# A minibinder interface with a PaaI family thioesterase

The starting design is an 82-residue helical minibinder that sits against a PaaI family thioesterase from Henriciella sp.

Starting design: SKDGFTNEDIKRVIATIKRMLAEGKSYREIGAYLYNDPIAHKVVLSAFPMSEKLFRVNYEWIGAFDAEEVIEQLEKFLAERQ

Target: MTWGTEMLENMKRGTHPVPPVTRTLQLGLIDDWGDGWVRKTWTPKEELLQQDGTMFGGYIASLFDQIFAFAAMTVIHDDEAYRTSNLNISFLSLSRRESVTLEANVVSRSRRLITIEGKMIGPDGTVRSIATAQQITTRRDPAP

Here is the predicted structure of the unmutated complex.
């Protein structure tokens, strides 16, 4: 296993320490992963809703940002780190207090660039939002 | 000890994390202690299901340790050994 796939497997099994930002933002981790993809289900608590009962668009963005980082981990080499260069989201229909499925798929990987797309899908199968992102990789030196 | 540390070592690691938090140290600074101290390093690898490789990534880049959660897990780990 690479460091990325080890981390994802630990998250799937519920044995990975929850990072402070993940806990604070109530993002959760993942349900499943594979080569070039991750998937999770997620249900907002009422406190995450706007006054009209819909999800805040910036919060939806944080969910995509997280799963895109996880999808990149499926294709990262052990000598690499990465960071998000861009995140683009289209909100296609309103999301309310309901269980949603988020999916991320690596579209391509060149030497220093990973391109990822994602969807947030309602319980009726309607695509609520779509997103794209690019991750820039850098080589990390081995520790002494 | 068989693990290369004792229950008293675990207690010292917990106390050190608590002291660093009280001093206002960041999660990254506490993570650096856990990775670089030879005893704390062994304790973390025994208490958390992670490889040496992943521990190094968590220390160097992600700074992913919630120190309060680490204390809680180490206290649970210690209780299970006693």
């Amino acid at each position: 296993m690479t460091w990325g796939t080890e981390m994802l497997e630990n998250m799937k099994r519920g044995t990975h320490p929850v990072p402070p930002v993940t806990r604070t933002l109530q993002l959760g981790l993942i349900d499943d992963w594979g080569d070039g993809w991750v998937r999770k289900t997620w249900t907002p608590k009422e406190e995450l809703l706007q006054q009209d009962g819909t999800m805040f668009g910036g919060y939806i963005a944080s969910l995509f940002d997280q799963i895109f980082a996880f999808a990149a981990m499926t294709v990262i080499h052990d000598d690499e780190a990465y960071r998000t260069s861009n995140l683009n989201i289209s909100f296609l229909s309103l999301s309310r207090r309901e269980s949603v499925t988020l999916e991320a798929n690596v579209v391509s990987r060149s030497r220093r660039l990973i391109t990822i797309e994602g969807k947030m899908i309602g319980p009726d199968g309607t695509v609520r939002s779509i997103a794209t992102a690019q991750q820039i990789t850098t080589r990390r030196d081995p520790a002494p | 000890s068989k693990d290369g540390f004792t229950n008293e070592d675990i207690k010292r690691v917990i106390a050190t994390i608590k002291r660093m938090l009280a001093e206002g140290k960041s999660y990254r600074e506490i993570g650096a202690y856990l990775y670089n101290d030879p005893i704390a390093h062994k304790v973390v690898l025994s208490a958390f299901p992670m490889s040496e490789k992943l521990f190094r990534v968590n220390y160097e880049w992600i700074g992913a340790f919630d120190a309060e959660e680490v204390i809680e897990q180490l206290e649970k780990f210690l209780a299970e050994r006693q």

The binder's fourth helix lays K53, L54, V57 and I62 along target W3, E6 and M7, while R56, E60 and W61 face the target's C-terminal tail around R140. Flanking binder residues, including F48, P49, D66 and E69, meet the target stretch from N10 to R23.

Structures and outcomes are both computed: a model's assessment of the interface, not an experiment, settles each comparison. Every candidate is made from, and compared with, the best design so far, called the reference. Changes are always in the binder and are carried forward only where stated.

## The fourth helix and its surroundings

Candidate 1 is R56Y+E69S. R56 contacts the target tail from D141 to A143, and E69, in the fifth helix, hydrogen-bonds to the backbone of target V18. The modelled interface deteriorates sharply. No reliable pose emerges, and the two changes cannot be judged separately.

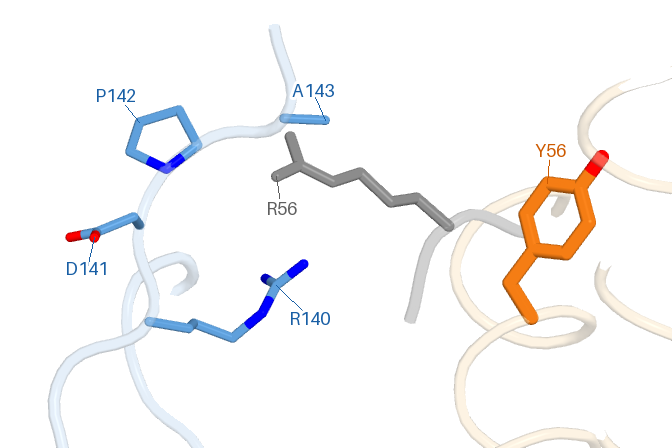
R56Y laid onto the earlier pose, with the old side chain gray, the new one orange and target R140 to A143 blue. The close-ups each come from a single predicted structure, whose polar contacts are dashed; the discussion ignores those that don't recur across predictions.

Candidate 2, Y27N+V57W, replaces a second-helix tyrosine resting on target P20 and a valine resting on target W3. It underperforms heavily in silico. The binder cannot be placed with confidence; crowding by tryptophan and loss of the tyrosine contact are both possible causes.

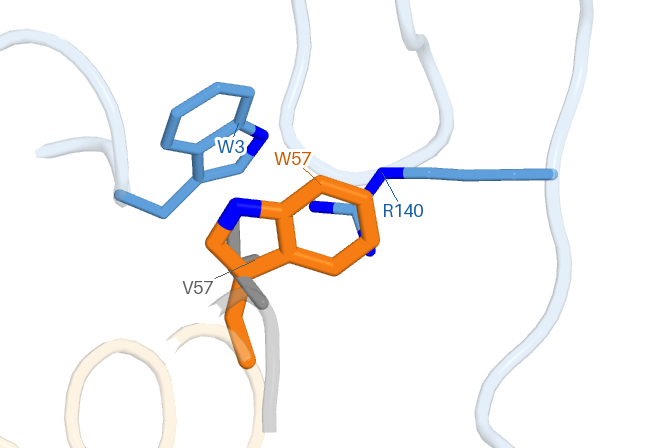
V57W beside target W3 and R140.

Candidate 3, A64S, alters a loop residue that grazes target P20. The result is essentially unchanged. Serine is just as peripheral, which suggests that its hydroxyl has little to engage.

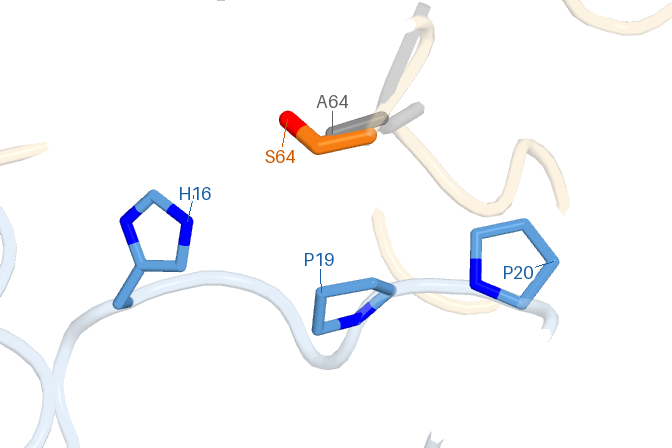
A64S with target H16, P19 and P20.

Candidate 4 introduces L54Y where leucine lies against target E6 and M7. The modelled interface deteriorates severely. With no dependable pose, poor accommodation of the larger ring in these surroundings is only a guess.

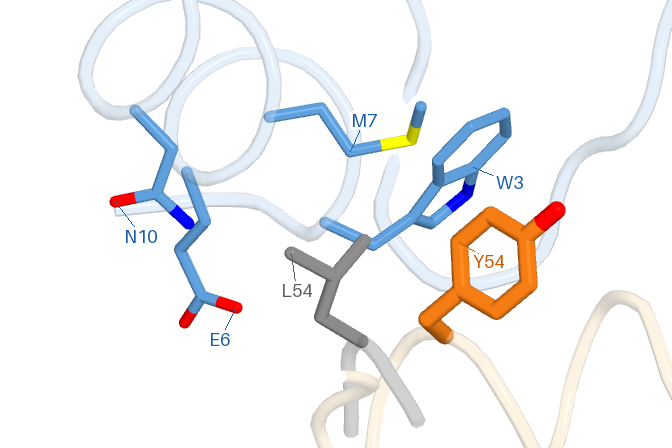
L54Y with target W3, E6, M7 and N10.

Candidate 5, R56Q, replaces an arginine that hydrogen-bonds to the backbone of target D141 and P142 but lies near the positive target R140. It outperforms the reference in silico and takes its place. Q56 keeps only the contact with target A143. Relief of charge repulsion may outweigh the lost bonds, at least in this background.

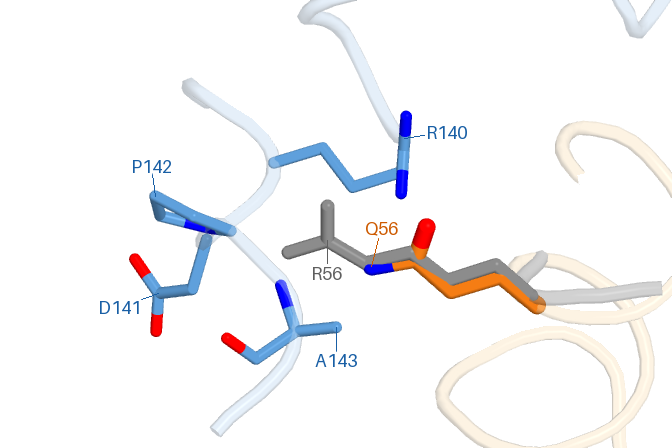
R56Q beside target R140 to A143.

Candidate 6 makes the change W61Q, at a tryptophan now seated against target W3, A81 and Y82. The modelled interface deteriorates. Q61 touches target R140 instead, probably a poor exchange for broad aromatic packing when nothing else changes.

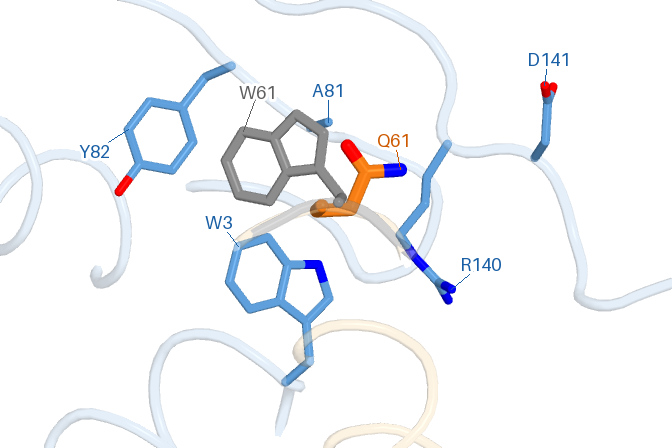
W61Q with target W3, A81, Y82 and R140.

## The loop before the fourth helix

Candidate 7 is P49Y. The proline touches target T15, and its backbone hydrogen-bonds to target N10. The candidate performs on a par with the reference. Tyrosine reproduces both contacts, so its ring apparently adds little.

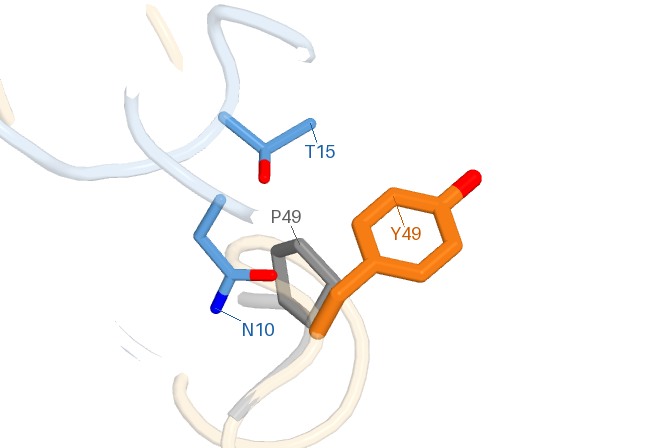
P49Y beside target N10 and T15.

Candidate 8, P49D, replaces the same proline next to target N10 and T15. The modelled interface improves, and D49 joins Q56 in the reference. Aspartate keeps the backbone bond and forms a salt bridge with target R13, a likely source of the gain. Elsewhere, binder M50 reaches target P17 and binder E72 pairs with target R23.

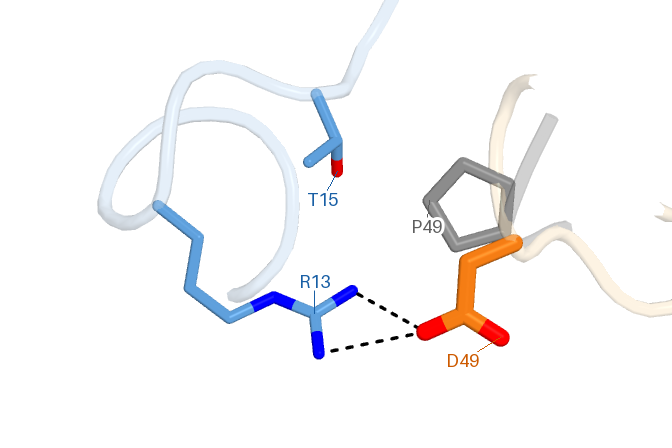
P49D beside target R13 and T15.

## The central face and its flanks

Candidate 9 combines F48T+K53F+Q56V. F48 rests on target P17 and Q56 on target A143, while K53 engages target M1 and W3 and forms a salt bridge with target D78. It underperforms by a wide margin in silico. No pose is trustworthy; losing the lysine's charge may matter, but its effect is not isolated.

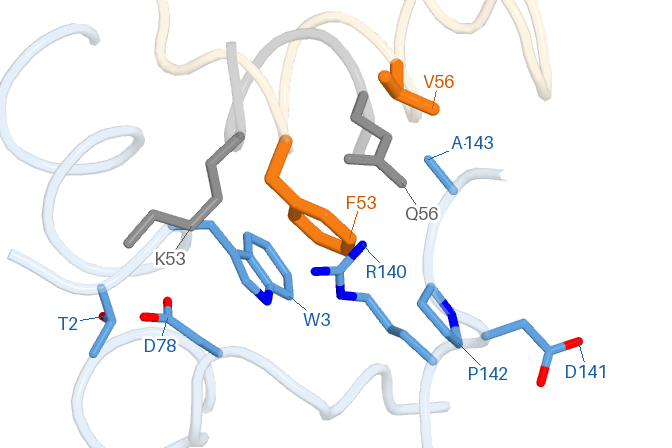
K53F+Q56V laid onto the earlier pose, with target T2, W3, D78 and R140 to A143.

Candidate 10, L54Y+E69Q, changes the leucine on target E6 and M7 and a glutamate now paired with target R23. The modelled interface deteriorates greatly. Y54 reaches target H16 and hydrogen-bonds to target N10, but binder D49 loses its links to target N10 and R13. The ring may be fitting at the expense of the neighbouring loop.

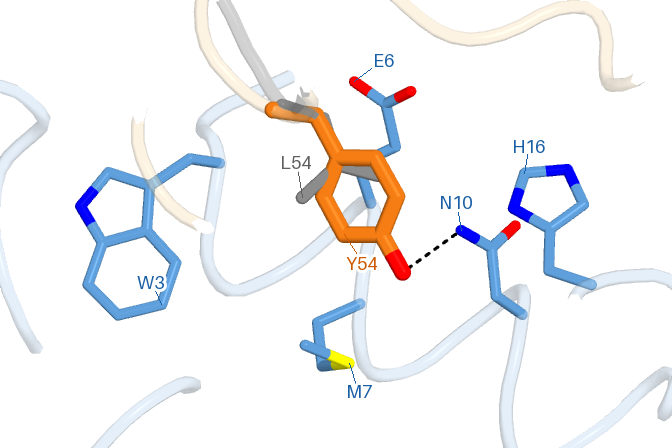
L54Y with target E6, M7, N10 and H16.

Candidate 11 is F48L+D66E+Q73E. F48 contacts target P17, the loop residue D66 engages target V18, P20 and R23, and Q73 skims target G14. In silico, it underperforms badly. L48 shifts to target H16, and E66 keeps the salt bridge to target R23 but lacks the backbone bond to target V18. Binder D49 also loses its partners, suggesting a wider disturbance that cannot be assigned to one change.

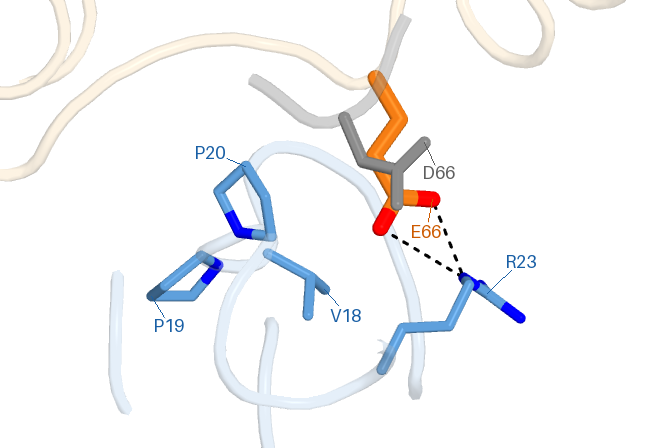
D66E with target V18, P19, P20 and R23.

Candidate 12, L54Y+W61Q, replaces the leucine on target E6 and M7 together with the tryptophan on target W3, A81 and Y82. The modelled interface holds level, and the reference stays. Y54 hydrogen-bonds to target N10 and H16, D49 keeps its contacts, and Q61 only brushes the target. Each change was harmful alone, so removing the bulky tryptophan may let the helix settle in a way that admits tyrosine.

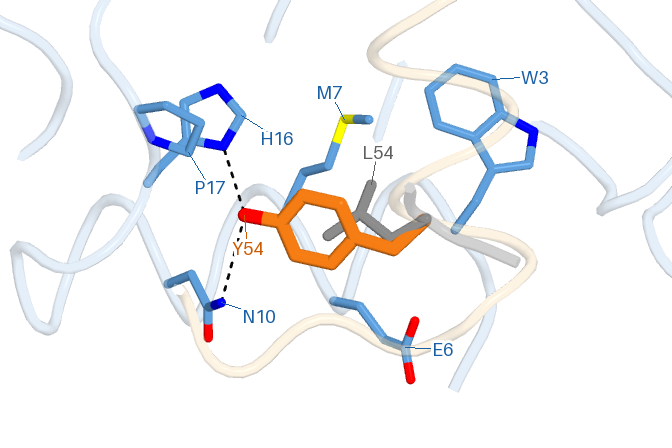
L54Y among target M7, N10, H16 and P17.

Candidate 13 applies L54Y alone to the current reference, where leucine still meets target E6 and M7. It underperforms drastically in silico. No credible pose is found, and the contrast with candidate 12 supports a dependence of Y54 on the change at binder position 61.

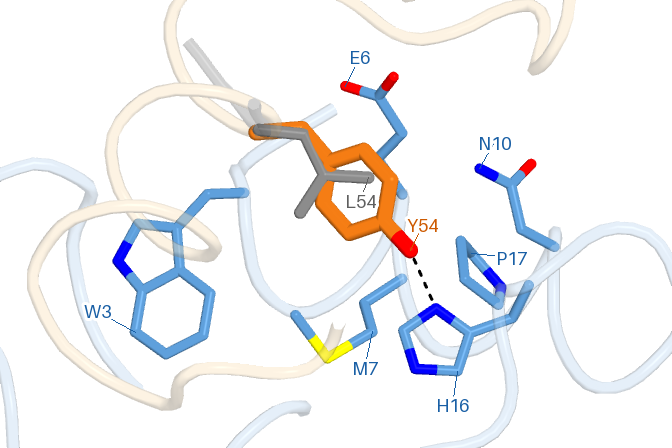
L54Y with target W3, E6, M7 and H16.

Candidate 14 pairs N58L+E69Q. N58, in the fourth helix, hydrogen-bonds to target H16, and E69 forms a salt bridge with target R23. The modelled interface improves, and both changes enter the reference. L58 nestles against target M7, H16 and P17, while Q69 hydrogen-bonds to the backbone of target H16 and V18. Binder F48 also gains contacts with target T15 and H16. Nonpolar packing and backbone recognition may both contribute.

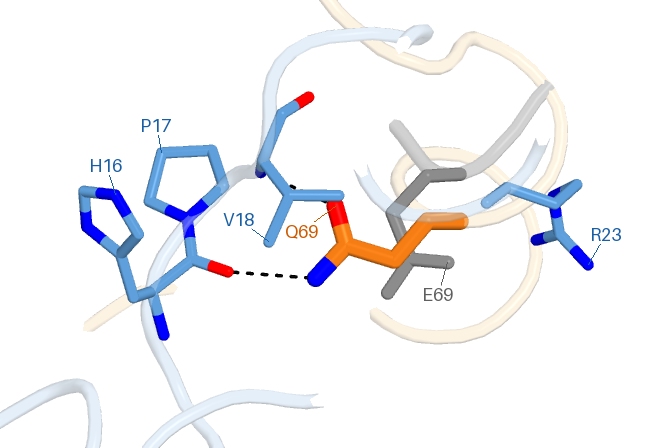
E69Q with target H16, P17, V18 and R23.

## The side facing the target's tail

Candidate 15, Q56R, restores arginine where glutamine touches target A143. There is no appreciable difference, and Q56 stays. R56 again lies near target R140, so any penalty from the like charges appears to depend on context.

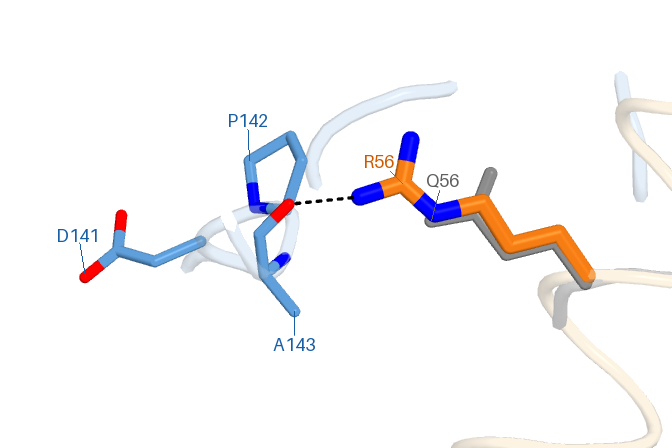
Q56R beside target D141, P142 and A143.

Candidate 16, E60F, replaces a glutamate in only glancing contact with target R140 and D141. It roughly matches the reference in silico. F60 reaches target P144, the last residue of the chain, which may be too exposed to reward hydrophobic packing.

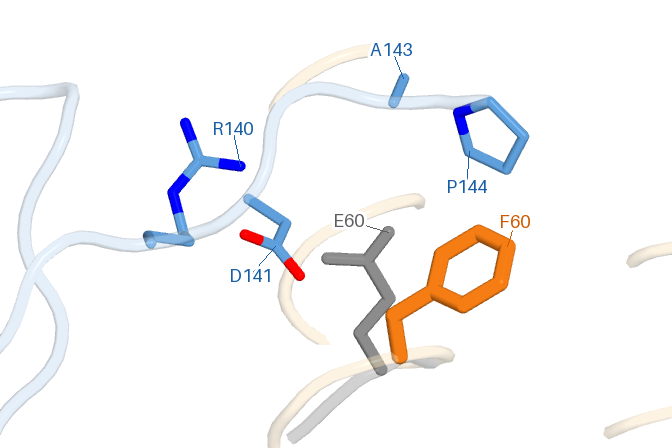
E60F with target R140, D141, A143 and P144.

Candidate 17 is L54Y+Q56R+W61Q. L54 contacts target W3, E6 and M7, Q56 contacts target A143, and W61 now lightly touches target M73 and Y82. The candidate outperforms in silico and becomes the reference. Y54 hydrogen-bonds to target N10 and H16, R56 bonds to the backbone of target D141, and Q61 stays marginal. Binder V57 gains target M7. Giving up W61 plausibly costs less in this background while still accommodating tyrosine, although no single change can be credited.

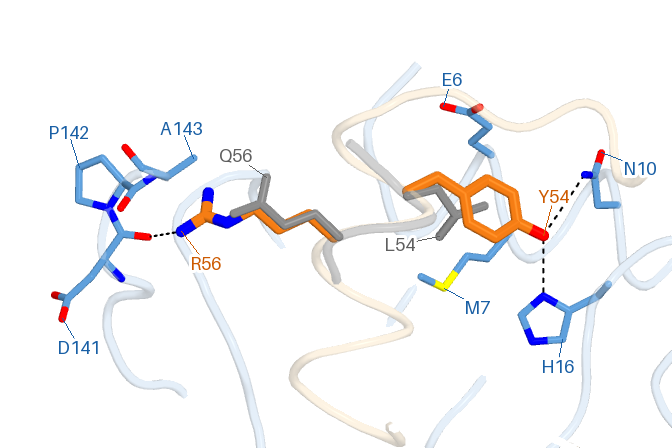
L54Y+Q56R with target M7, N10, H16 and D141 to A143.

## The target's N-terminal helix and adjoining loop

Candidate 18, V57L, enlarges a residue seated among target W3, M7 and R140. The modelled interface deteriorates steeply. L57 lacks the contact with target M7, binder K53 leaves target T2 and W3, and Y54 loses its bond to target N10. The longer side chain probably displaces the helix.

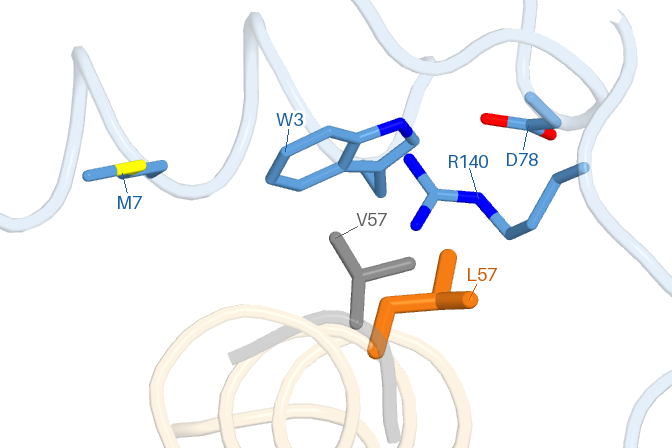
V57L with target W3, M7, D78 and R140.

Candidate 19 is F48L+D49R+A64L. F48 lies on target T15 and P17, D49 pairs with target R13, and A64 skirts target V18 to P20. It underperforms in silico. L64 meets target P20, but L48 loses target T15 and R49 places a positive charge beside target R13. Repulsion would fit the earlier results at position 49, though the other changes may share responsibility.

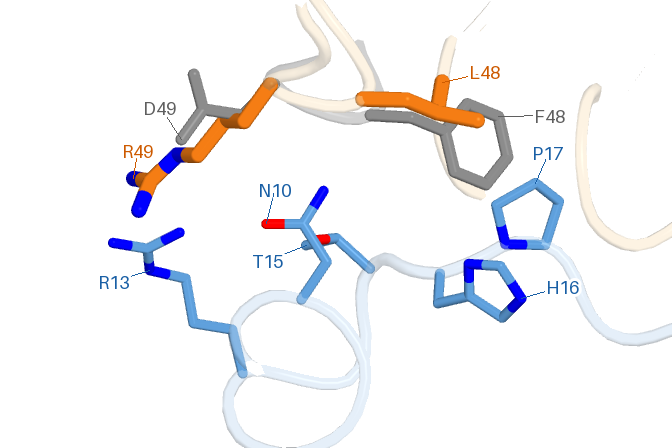
F48L+D49R with target N10, R13, T15 and P17.

## The interface as a whole

The best design overall is candidate 17, which differs from the start by P49D+L54Y+N58L+W61Q+E69Q. It far outperforms the starting design in silico, and its interface is confidently predicted.

Final design: SKDGFTNEDIKRVIATIKRMLAEGKSYREIGAYLYNDPIAHKVVLSAFDMSEKYFRVLYEQIGAFDAEQVIEQLEKFLAERQ

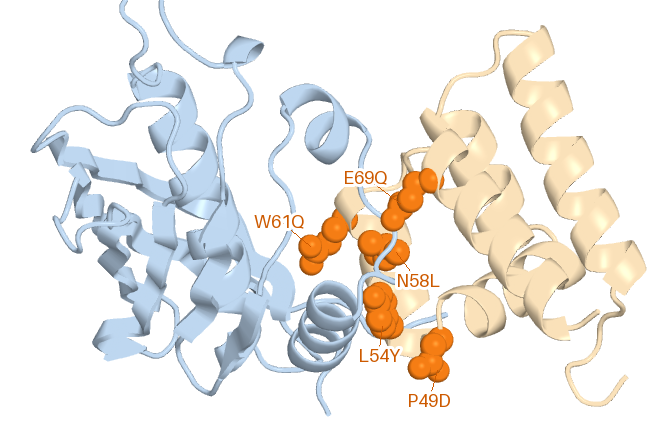
The final complex, with the target pale blue, the binder pale orange and side chains that differ from the start as orange spheres.

The predictions favor a binder helix fitted closely to target W3 and M7, with a compact valine at 57, a nonpolar leucine at 58 and a lysine at 53 that also pairs with target D78. Tyrosine at 54 can bridge target N10 and H16, but is tolerated here only when glutamine replaces tryptophan at 61.

Around this core, they favor acidic residues facing the target's arginines: D49 opposite target R13, and D66 and E68 opposite target R23. The preferred design also keeps aromatic F48 on target P17 and uses the amide of Q69 on the target loop's backbone, although of these flanking positions only 49 is tested alone. Binder positions 60 and 64 tolerate the single changes tried, and 56 accepts glutamine or arginine according to context.

The predictions argue against extra bulk at 57, against either L54Y or W61Q without the other and, less certainly, against positive charge at 49 or loss of the lysine at 53.